Side-chain replacements in a minibinder against an archaeal exosome subunit

A histidine on a loop, flanked by a glycine and a tyrosine, is the landmark of this site on an archaeal exosome subunit. Nearby strands carry hydrophobic side chains and arginines, and another loop is rich in acidic residues.

Target sequence: MGSIHHITLRAIAQATEDIDRVKAALSLFIFGGEIEAVTTEGHYGNPITLLQAQIKGKDCDRFIELLKSRLSEPELERLKNELDERIDDECYLHIRFDKQAAYKGMAQLAATTDTIAAGIKLKVYPARREKAIKIAEEIF

Starting sequence of the 86-residue minibinder: MSAKERFLKAAEETRERIKEKFPENKEVIDKLFKRFMRKGKQYAKNYTAEEIYIDLLEKVEKKVKDKALKKVLLQKFSELLKILEQ

Co-folded model of the target and the binder:
Amino acid sequence: MGSIHHITLRAIAQATEDIDRVKAALSLFIFGGEIEAVTTEGHYGNPITLLQAQIKGKDCDRFIELLKSRLSEPELERLKNELDERIDDECYLHIRFDKQAAYKGMAQLAATTDTIAAGIKLKVYPARREKAIKIAEEIF
Amino acid sequence: MSAKERFLKAAEETRERIKEKFPENKEVIDKLFKRFMRKGKQYAKNYTAEEIYIDLLEKVEKKVKDKALKKVLLQKFSELLKILEQ
């Protein structure tokens, strides 16, 4: 399906967290791609590590199928009902996953602020949020 | 005035002051502030302050060569984000 340009996944590891554990959690959502790690001083002055991965090409469809297979029916229905509020003016669909659940190998929509953040760039011409919403409705 | 309105107003004022101090860099300053303000409008809904800061840090490191300008931009982005957190 050619409706998705790419997907960016991000997680922030605090200085007290095991970076390899956060990488493993992020790996639940990717398909053998590399995870980039950059250690920097965060907004609050403490050291953090930003973990990022990109999903492109055919793996974008695999990501959607992963969500449909791993999220519960209530979670999928919630996501479908929230597409309007999750899509921004740049036509990114924002989905946050619970980082603690991911440590356990589970994909769950976030209940807290400690998240793995997915940004799904939707292919839409012209790039209008209203059209992106319709495309996302077709995906889910 | 809401925190988002105060943020946008302060960001616009800061953008103009930095352009006055670094006139050779007006275009990159404008681009960075446009991105910053766009993401700030989505604060709490789609982005945390930390995520916005790190996104801008990556763009500054990639696009800005002047070390003094880098320092000023990152300092001001952090200060402005604190307005959103009020």

Every verdict on binding here is a prediction drawn from a modeled interface, so structures and outcomes alike are computed, not measured. Replacements are always in the binder, and each mutant is built on and compared with the incumbent, the best design so far.

Binder Gln42, in helix 2, rests against target Asp88, while binder Glu61 in helix 3 has no lasting partner. What does Gln42Asn + Glu61Lys do? The pair is predicted to be tolerated, with little change, and the starting design remains the incumbent. Asn42 only grazes target Asp88, and Lys61 hardly reaches target Thr40, so probably little of value is gained or lost.

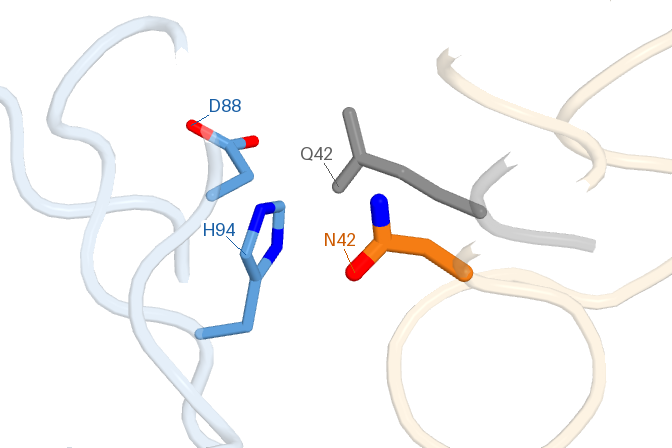
Gln42Asn is shown with the old side chain in gray, the new one in orange, and target Asp88 and His94 in blue. Here and below, any dashes link polar atoms that lie close in one sampled model; the description keeps to bonds found in a majority of the models.

In helix 3, binder Glu50 lies against target Ile12, Tyr44 and Ile48 and hydrogen-bonds to the backbone of target His43. Binder Glu85, in helix 4, hydrogen-bonds to target His43 and Tyr44. How does Glu50Arg + Glu85His fare? It is expected to reduce affinity. The model finds no reliable placement, so lost hydrogen bonds to the histidine loop are only a plausible cause.

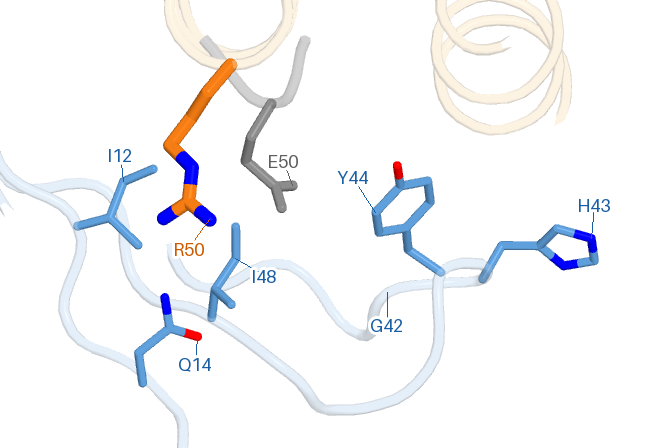
Glu50Arg is drawn with target Ile12, His43, Tyr44 and Ile48.

What about Gln42Gly + Glu51Ala, which removes both the side chain touching target Asp88 and a helix 3 carboxylate paired with target Arg96? The predicted effect is negative. No trustworthy bound structure emerges, but alanine cannot form the salt bridge, and glycine may loosen helix 2.

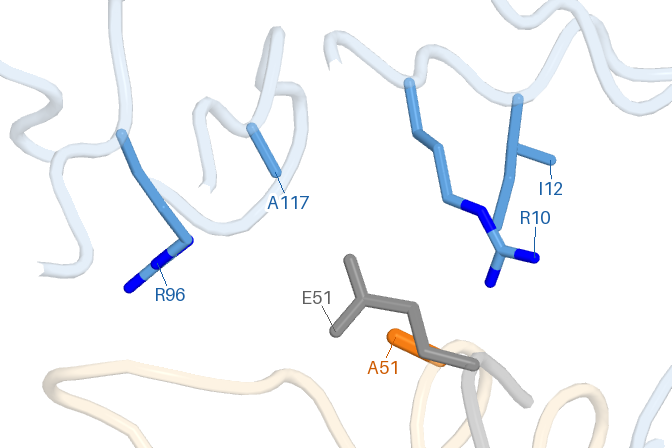
Glu51Ala appears with target Arg10, Ile12, Arg96 and Ala117.

Binder Ile54, in helix 3, sits on target Ile48 and Leu50, and binder Lys82, in helix 4, leans on target His43. What follows from Ile54Val + Lys82Tyr? This mutant is predicted to improve binding and becomes the incumbent. Val54 keeps the same hydrophobic partners, while Tyr82 touches target Tyr44 as well as His43. Elsewhere, binder Asp55 and Glu58 gain salt bridges to target Arg10. The ring may cover the loop more fully, and the smaller valine may let helix 3 settle differently, but neither can be credited alone.

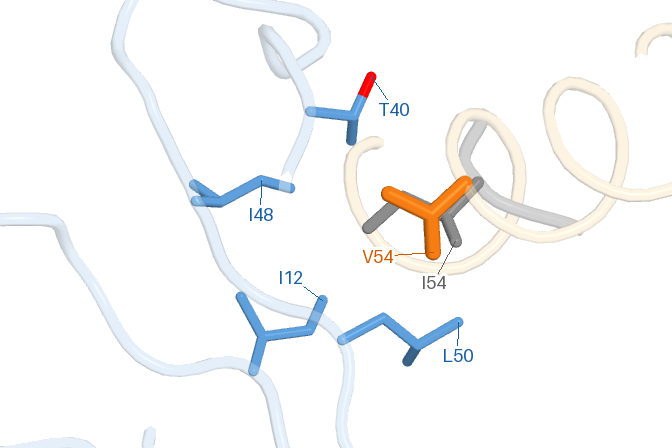
A close-up shows Ile54Val with target Ile12, Thr40, Ile48 and Leu50.

Binder Ser78, in helix 4, hydrogen-bonds to the backbone and side chain of target His43, and binder Tyr82 covers target His43 and Tyr44. What is the effect of Ser78Thr + Tyr82Phe? It is predicted to be damaging. Phe82 retains the ring contacts, but Thr78 touches the histidine without hydrogen bonding. Target Arg10 loses its salt bridges to binder Asp55 and Glu58 and pairs with binder Glu51 instead. Threonine's extra methyl may misalign the hydroxyl, although the missing tyrosine hydroxyl could also matter.

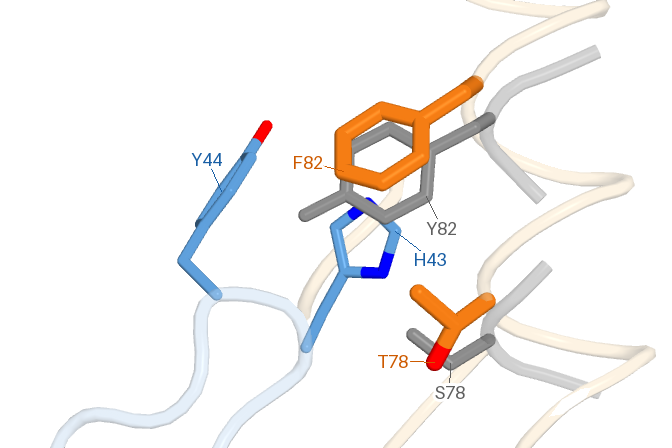
Ser78Thr + Tyr82Phe is shown with target His43 and Tyr44.

In the incumbent, binder Glu50 contacts target Ile12, Gly42, Tyr44 and Ile48 and the His43 backbone. Farther along helix 3, binder Glu58 pairs with target Arg10 and hydrogen-bonds to target Gln52. How does Glu50Pro + Glu58Asp compare? The change is predicted to impair binding. Pro50 keeps only the isoleucine contacts, and Asp58 lies near the like charge of target Glu36. Binder Ser78 and Leu81 also lose interactions with target His43, suggesting a looser hold on the loop compounded by repulsion.

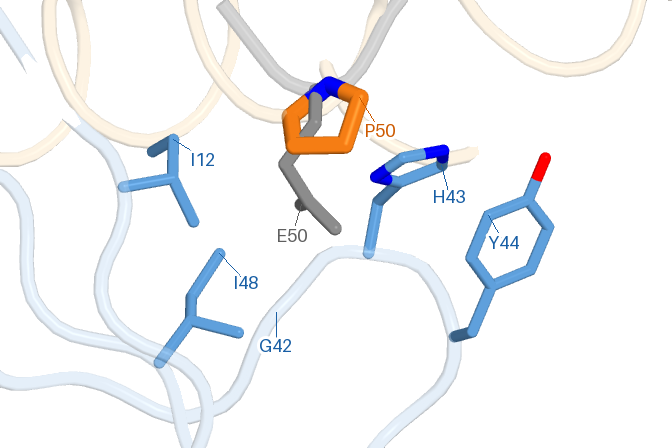
Glu50Pro is drawn with target Ile12, Gly42, His43, Tyr44 and Ile48.

Binder Asn46, in the loop before helix 3, touches target His94 and hydrogen-bonds through its backbone to target Arg96. With binder Ser78 bonded to target His43, what does Asn46Tyr + Ser78Tyr bring? It is expected to reduce affinity. Tyr46 adds contacts with target Arg86 and Asp88 and hydrogen bonds to the backbone of target Glu85 and Ile87. Tyr78, however, merely rests on target His43, whose backbone also loses its bond to binder Glu50. Crowding at the histidine loop probably outweighs any gain at position 46.

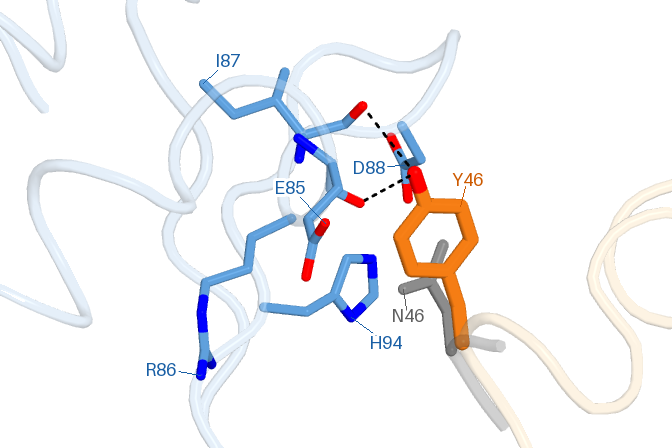
Asn46Tyr appears with target Glu85, Arg86, Ile87, Asp88 and His94.

What happens when Glu50Asp + Leu81Val shortens both the glutamate bonded to the target His43 backbone and a helix 4 leucine lying against that histidine? The predicted effect is negative. Asp50 hydrogen-bonds to the histidine side chain instead and, of its other partners, keeps only target Ile48. Val81 still touches the histidine, but binder Ser78 loses a hydrogen bond to it, and the salt bridges to target Arg10 disappear. Aspartate seems too short to span both strands and loop.

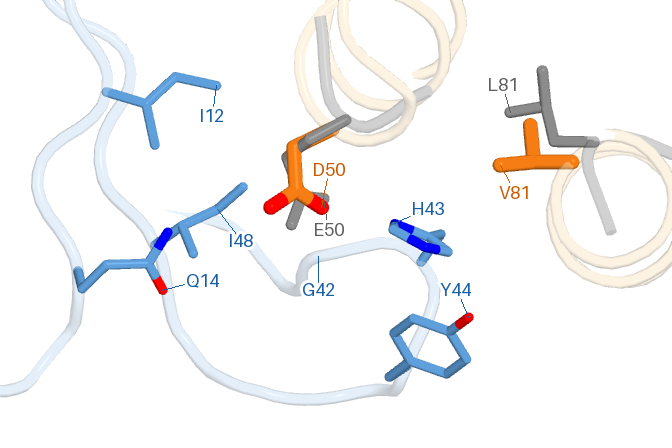
A close-up shows Glu50Asp + Leu81Val with target Ile12, His43, Tyr44 and Ile48.

How does Asn46Asp + Glu50Pro fare, altering the residue against target His94 and the one bonded to the target His43 backbone? It is predicted to be severely damaging, and the binder cannot be placed with confidence. Proline cannot supply glutamate's hydrogen bond, and a negative charge at position 46 may be repelled by nearby target Glu85 and Asp88.

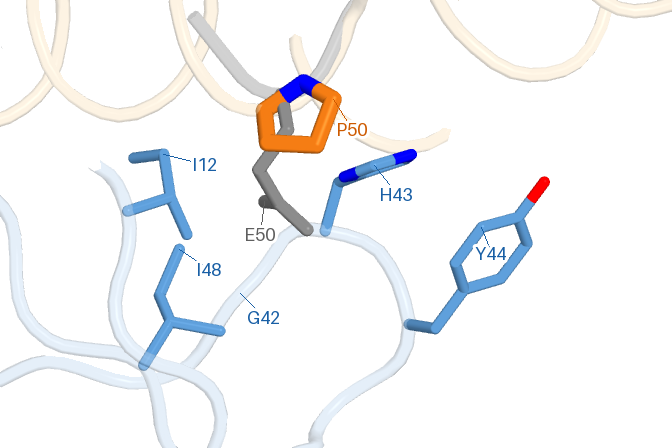
Glu50Pro is shown with target Ile12, Gly42, His43, Tyr44 and Ile48.

Binder Glu50 spans the target's Ile12, Ile48 and histidine loop, while binder Leu81 adjoins target His43. What comes of Glu50Leu + Leu81Val? This pair is expected to reduce affinity sharply, and no dependable complex is modeled. It differs from Glu50Asp + Leu81Val only at position 50, so in this background leucine is predicted to be poorer than aspartate. Despite its hydrophobic neighbors, the position appears to need a carboxylate with glutamate's reach.

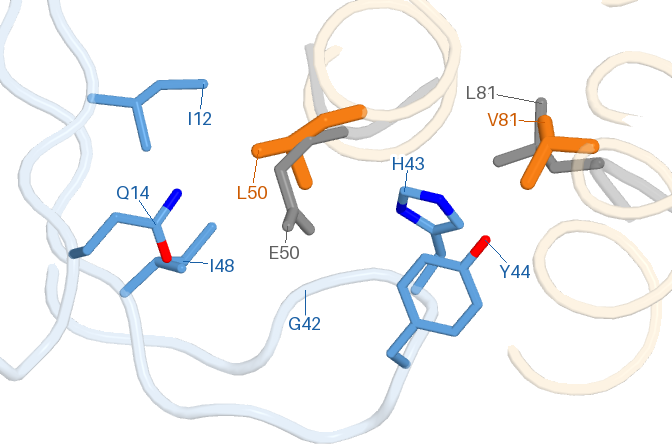
Glu50Leu + Leu81Val is drawn with target Ile12, His43, Tyr44 and Ile48.

And Gln42Leu + Glu50Ser, at the residues that meet target Asp88 and the histidine loop, respectively? The predicted effect is strongly negative, with the bound arrangement left uncertain. Serine lacks glutamate's reach and charge, and leucine may sit poorly beside an acidic loop, so either could contribute.

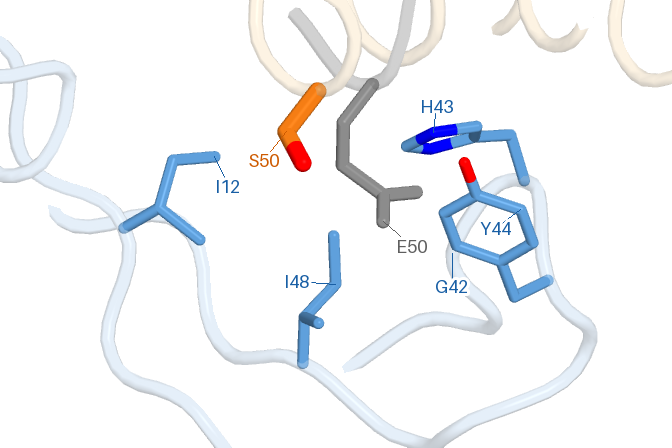
Glu50Ser appears with target Ile12, Gly42, His43, Tyr44 and Ile48.

Binder Gln42 touches target Asp88, and binder Glu58 engages target Arg10 and Gln52. What does Gln42Arg + Glu58Leu do? It is expected to enhance affinity greatly, and both replacements pass into the new incumbent. Arg42 stays against target Asp88 and hydrogen-bonds to the backbone of target Glu85 and Ile87. Leu58 trades polar partners for target Val38 and Leu50. A long, positive hydrogen-bond donor plausibly suits the acidic region, and leucine the hydrophobic strand surface, though their shares cannot be separated.

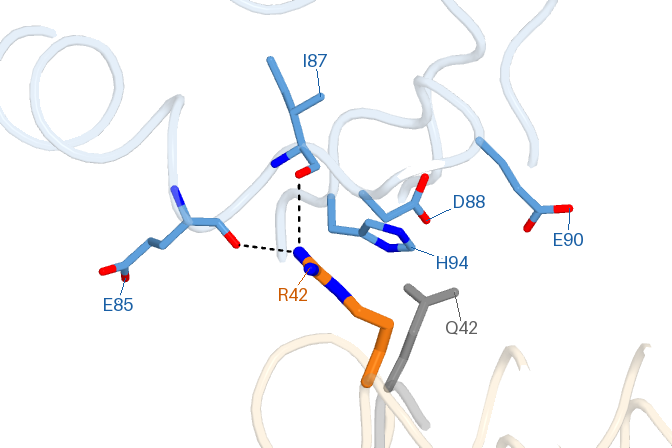
A close-up shows Gln42Arg with target Glu85, Ile87, Asp88, Glu90 and His94.

In helix 2, binder Arg38 forms a salt bridge with target Glu90, while binder Arg42 reaches the target backbone at Glu85 and Ile87. How does Arg38Lys + Arg42Asn compare? It is predicted to impair binding. Lys38 preserves the salt bridge, whereas Asn42 loses the backbone bonds and scarcely meets target Asp88. Lost reach and charge at position 42 are the likelier cause.

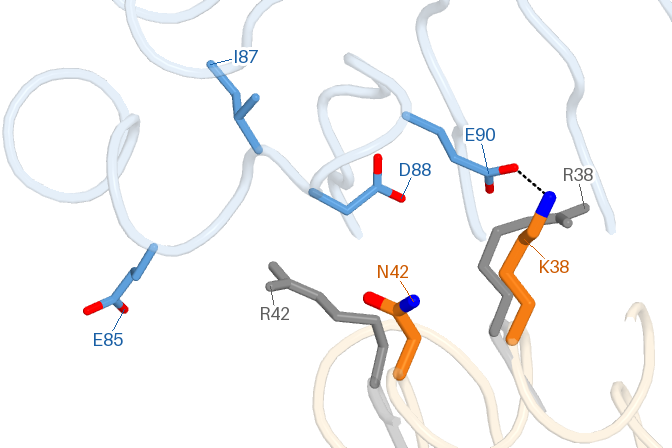
Arg38Lys + Arg42Asn is shown with target Glu85, Ile87, Asp88 and Glu90.

Binder Asn46 rests on target His94, and binder Ala49, in helix 3, just brushes target His43 and Tyr44. What results from Asn46Leu + Ala49Val? The mutant is predicted to be highly damaging. Leu46 keeps the old contacts and adds target Arg86, and Val49 presses on the histidine loop. Meanwhile, binder Arg42 no longer lies against target Asp88, nor binder Leu58 against target Val38. Added bulk may shift the binder, but the contacts do not explain so large an effect.

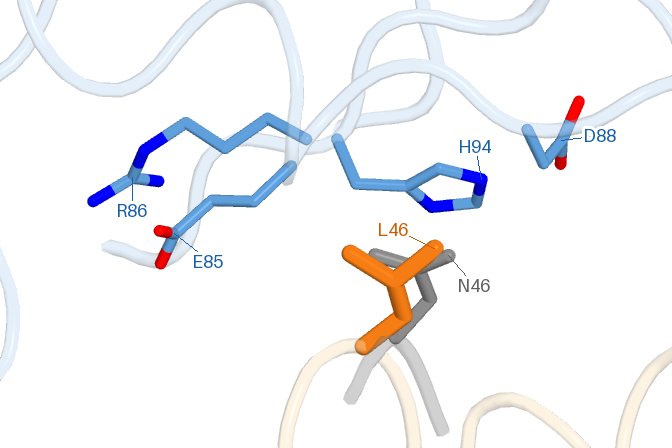
Asn46Leu is drawn with target Glu85, Arg86, Asp88 and His94.

Binder Glu50 and Glu85 both hydrogen-bond to the target's histidine loop. What is expected of Glu50Leu + Glu85Lys? The combination is predicted to impair binding badly and yields no credible bound structure. Neither new side chain can accept hydrogen bonds as a carboxylate does, which probably deprives the loop of its partners.

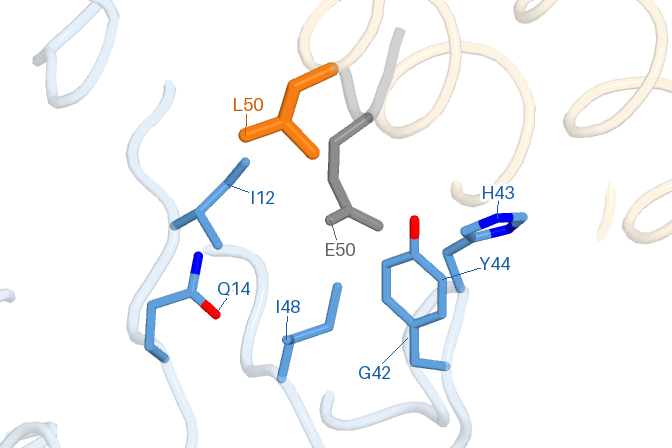
Glu50Leu appears with target Ile12, His43, Tyr44 and Ile48.

Binder Asn46 meets target His94 and Arg96, and binder Leu57, in helix 3, lies against target Thr40. How does Asn46Phe + Leu57Lys fare? It is predicted to be advantageous and becomes the incumbent. Phe46 keeps the old contacts and spreads across target Glu85, Arg86, Ile87 and Asp88. Lys57 hydrogen-bonds to target Thr40 and the backbone of target Glu41. Binder Arg42 gives up its bond to target Ile87, and binder Leu58 its hydrophobic contacts, but the broad ring and the new polar bonds together appear to more than compensate.

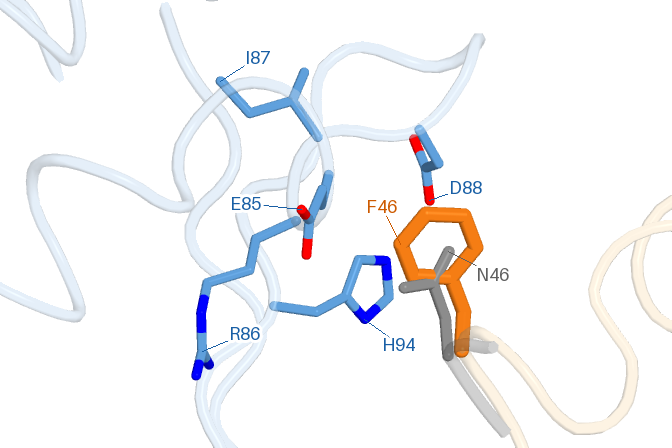
A close-up shows Asn46Phe with target Glu85, Arg86, Ile87, Asp88 and His94.

This last mutant is the best design overall and is predicted to improve binding greatly over the start. It carries Gln42Arg + Asn46Phe + Ile54Val + Leu57Lys + Glu58Leu + Lys82Tyr.

Final sequence: MSAKERFLKAAEETRERIKEKFPENKEVIDKLFKRFMRKGKRYAKFYTAEEIYVDLKLKVEKKVKDKALKKVLLQKFSELLYILEQ

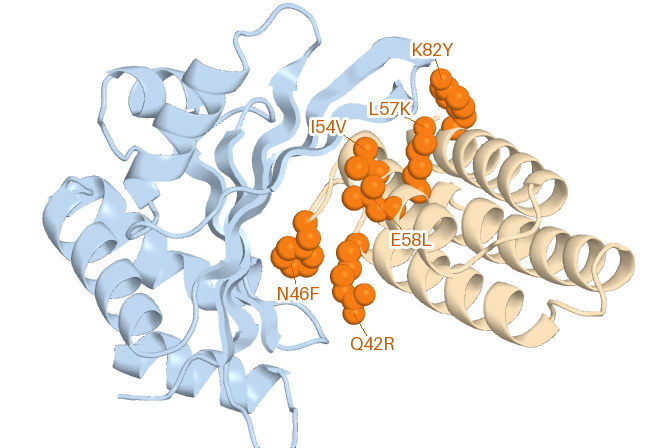
The whole final complex is shown with the target in pale blue, the binder in pale orange, and the side chains that differ from the start as orange spheres.

The predictions favor a binder that surrounds target His43 and Tyr44 with well-placed hydrogen bonds. Binder Glu50, Ser78 and Glu85 supply these, while binder Tyr53, Leu81 and Tyr82 lie against the loop. Along the target's strands, the favored design has a compact hydrophobic residue at binder position 54, a long hydrogen-bond donor at 57, and a glutamate at 51 to pair with target Arg96. Facing the acidic region, it has a positive charge at binder position 38, arginine at 42 and an aromatic ring at 46. Because the gains come in pairs, individual contributions remain inferences, especially for binder Arg42 and Leu58, which end without steady contacts.

The predictions disfavor every mutant that replaces binder Glu50, whether with a shorter, hydrophobic or positive residue. They also argue against combinations that enlarge binder Ser78 or Ala49 beside the histidine loop, remove the carboxylate of binder Glu51 or Glu85, or shorten binder Arg42.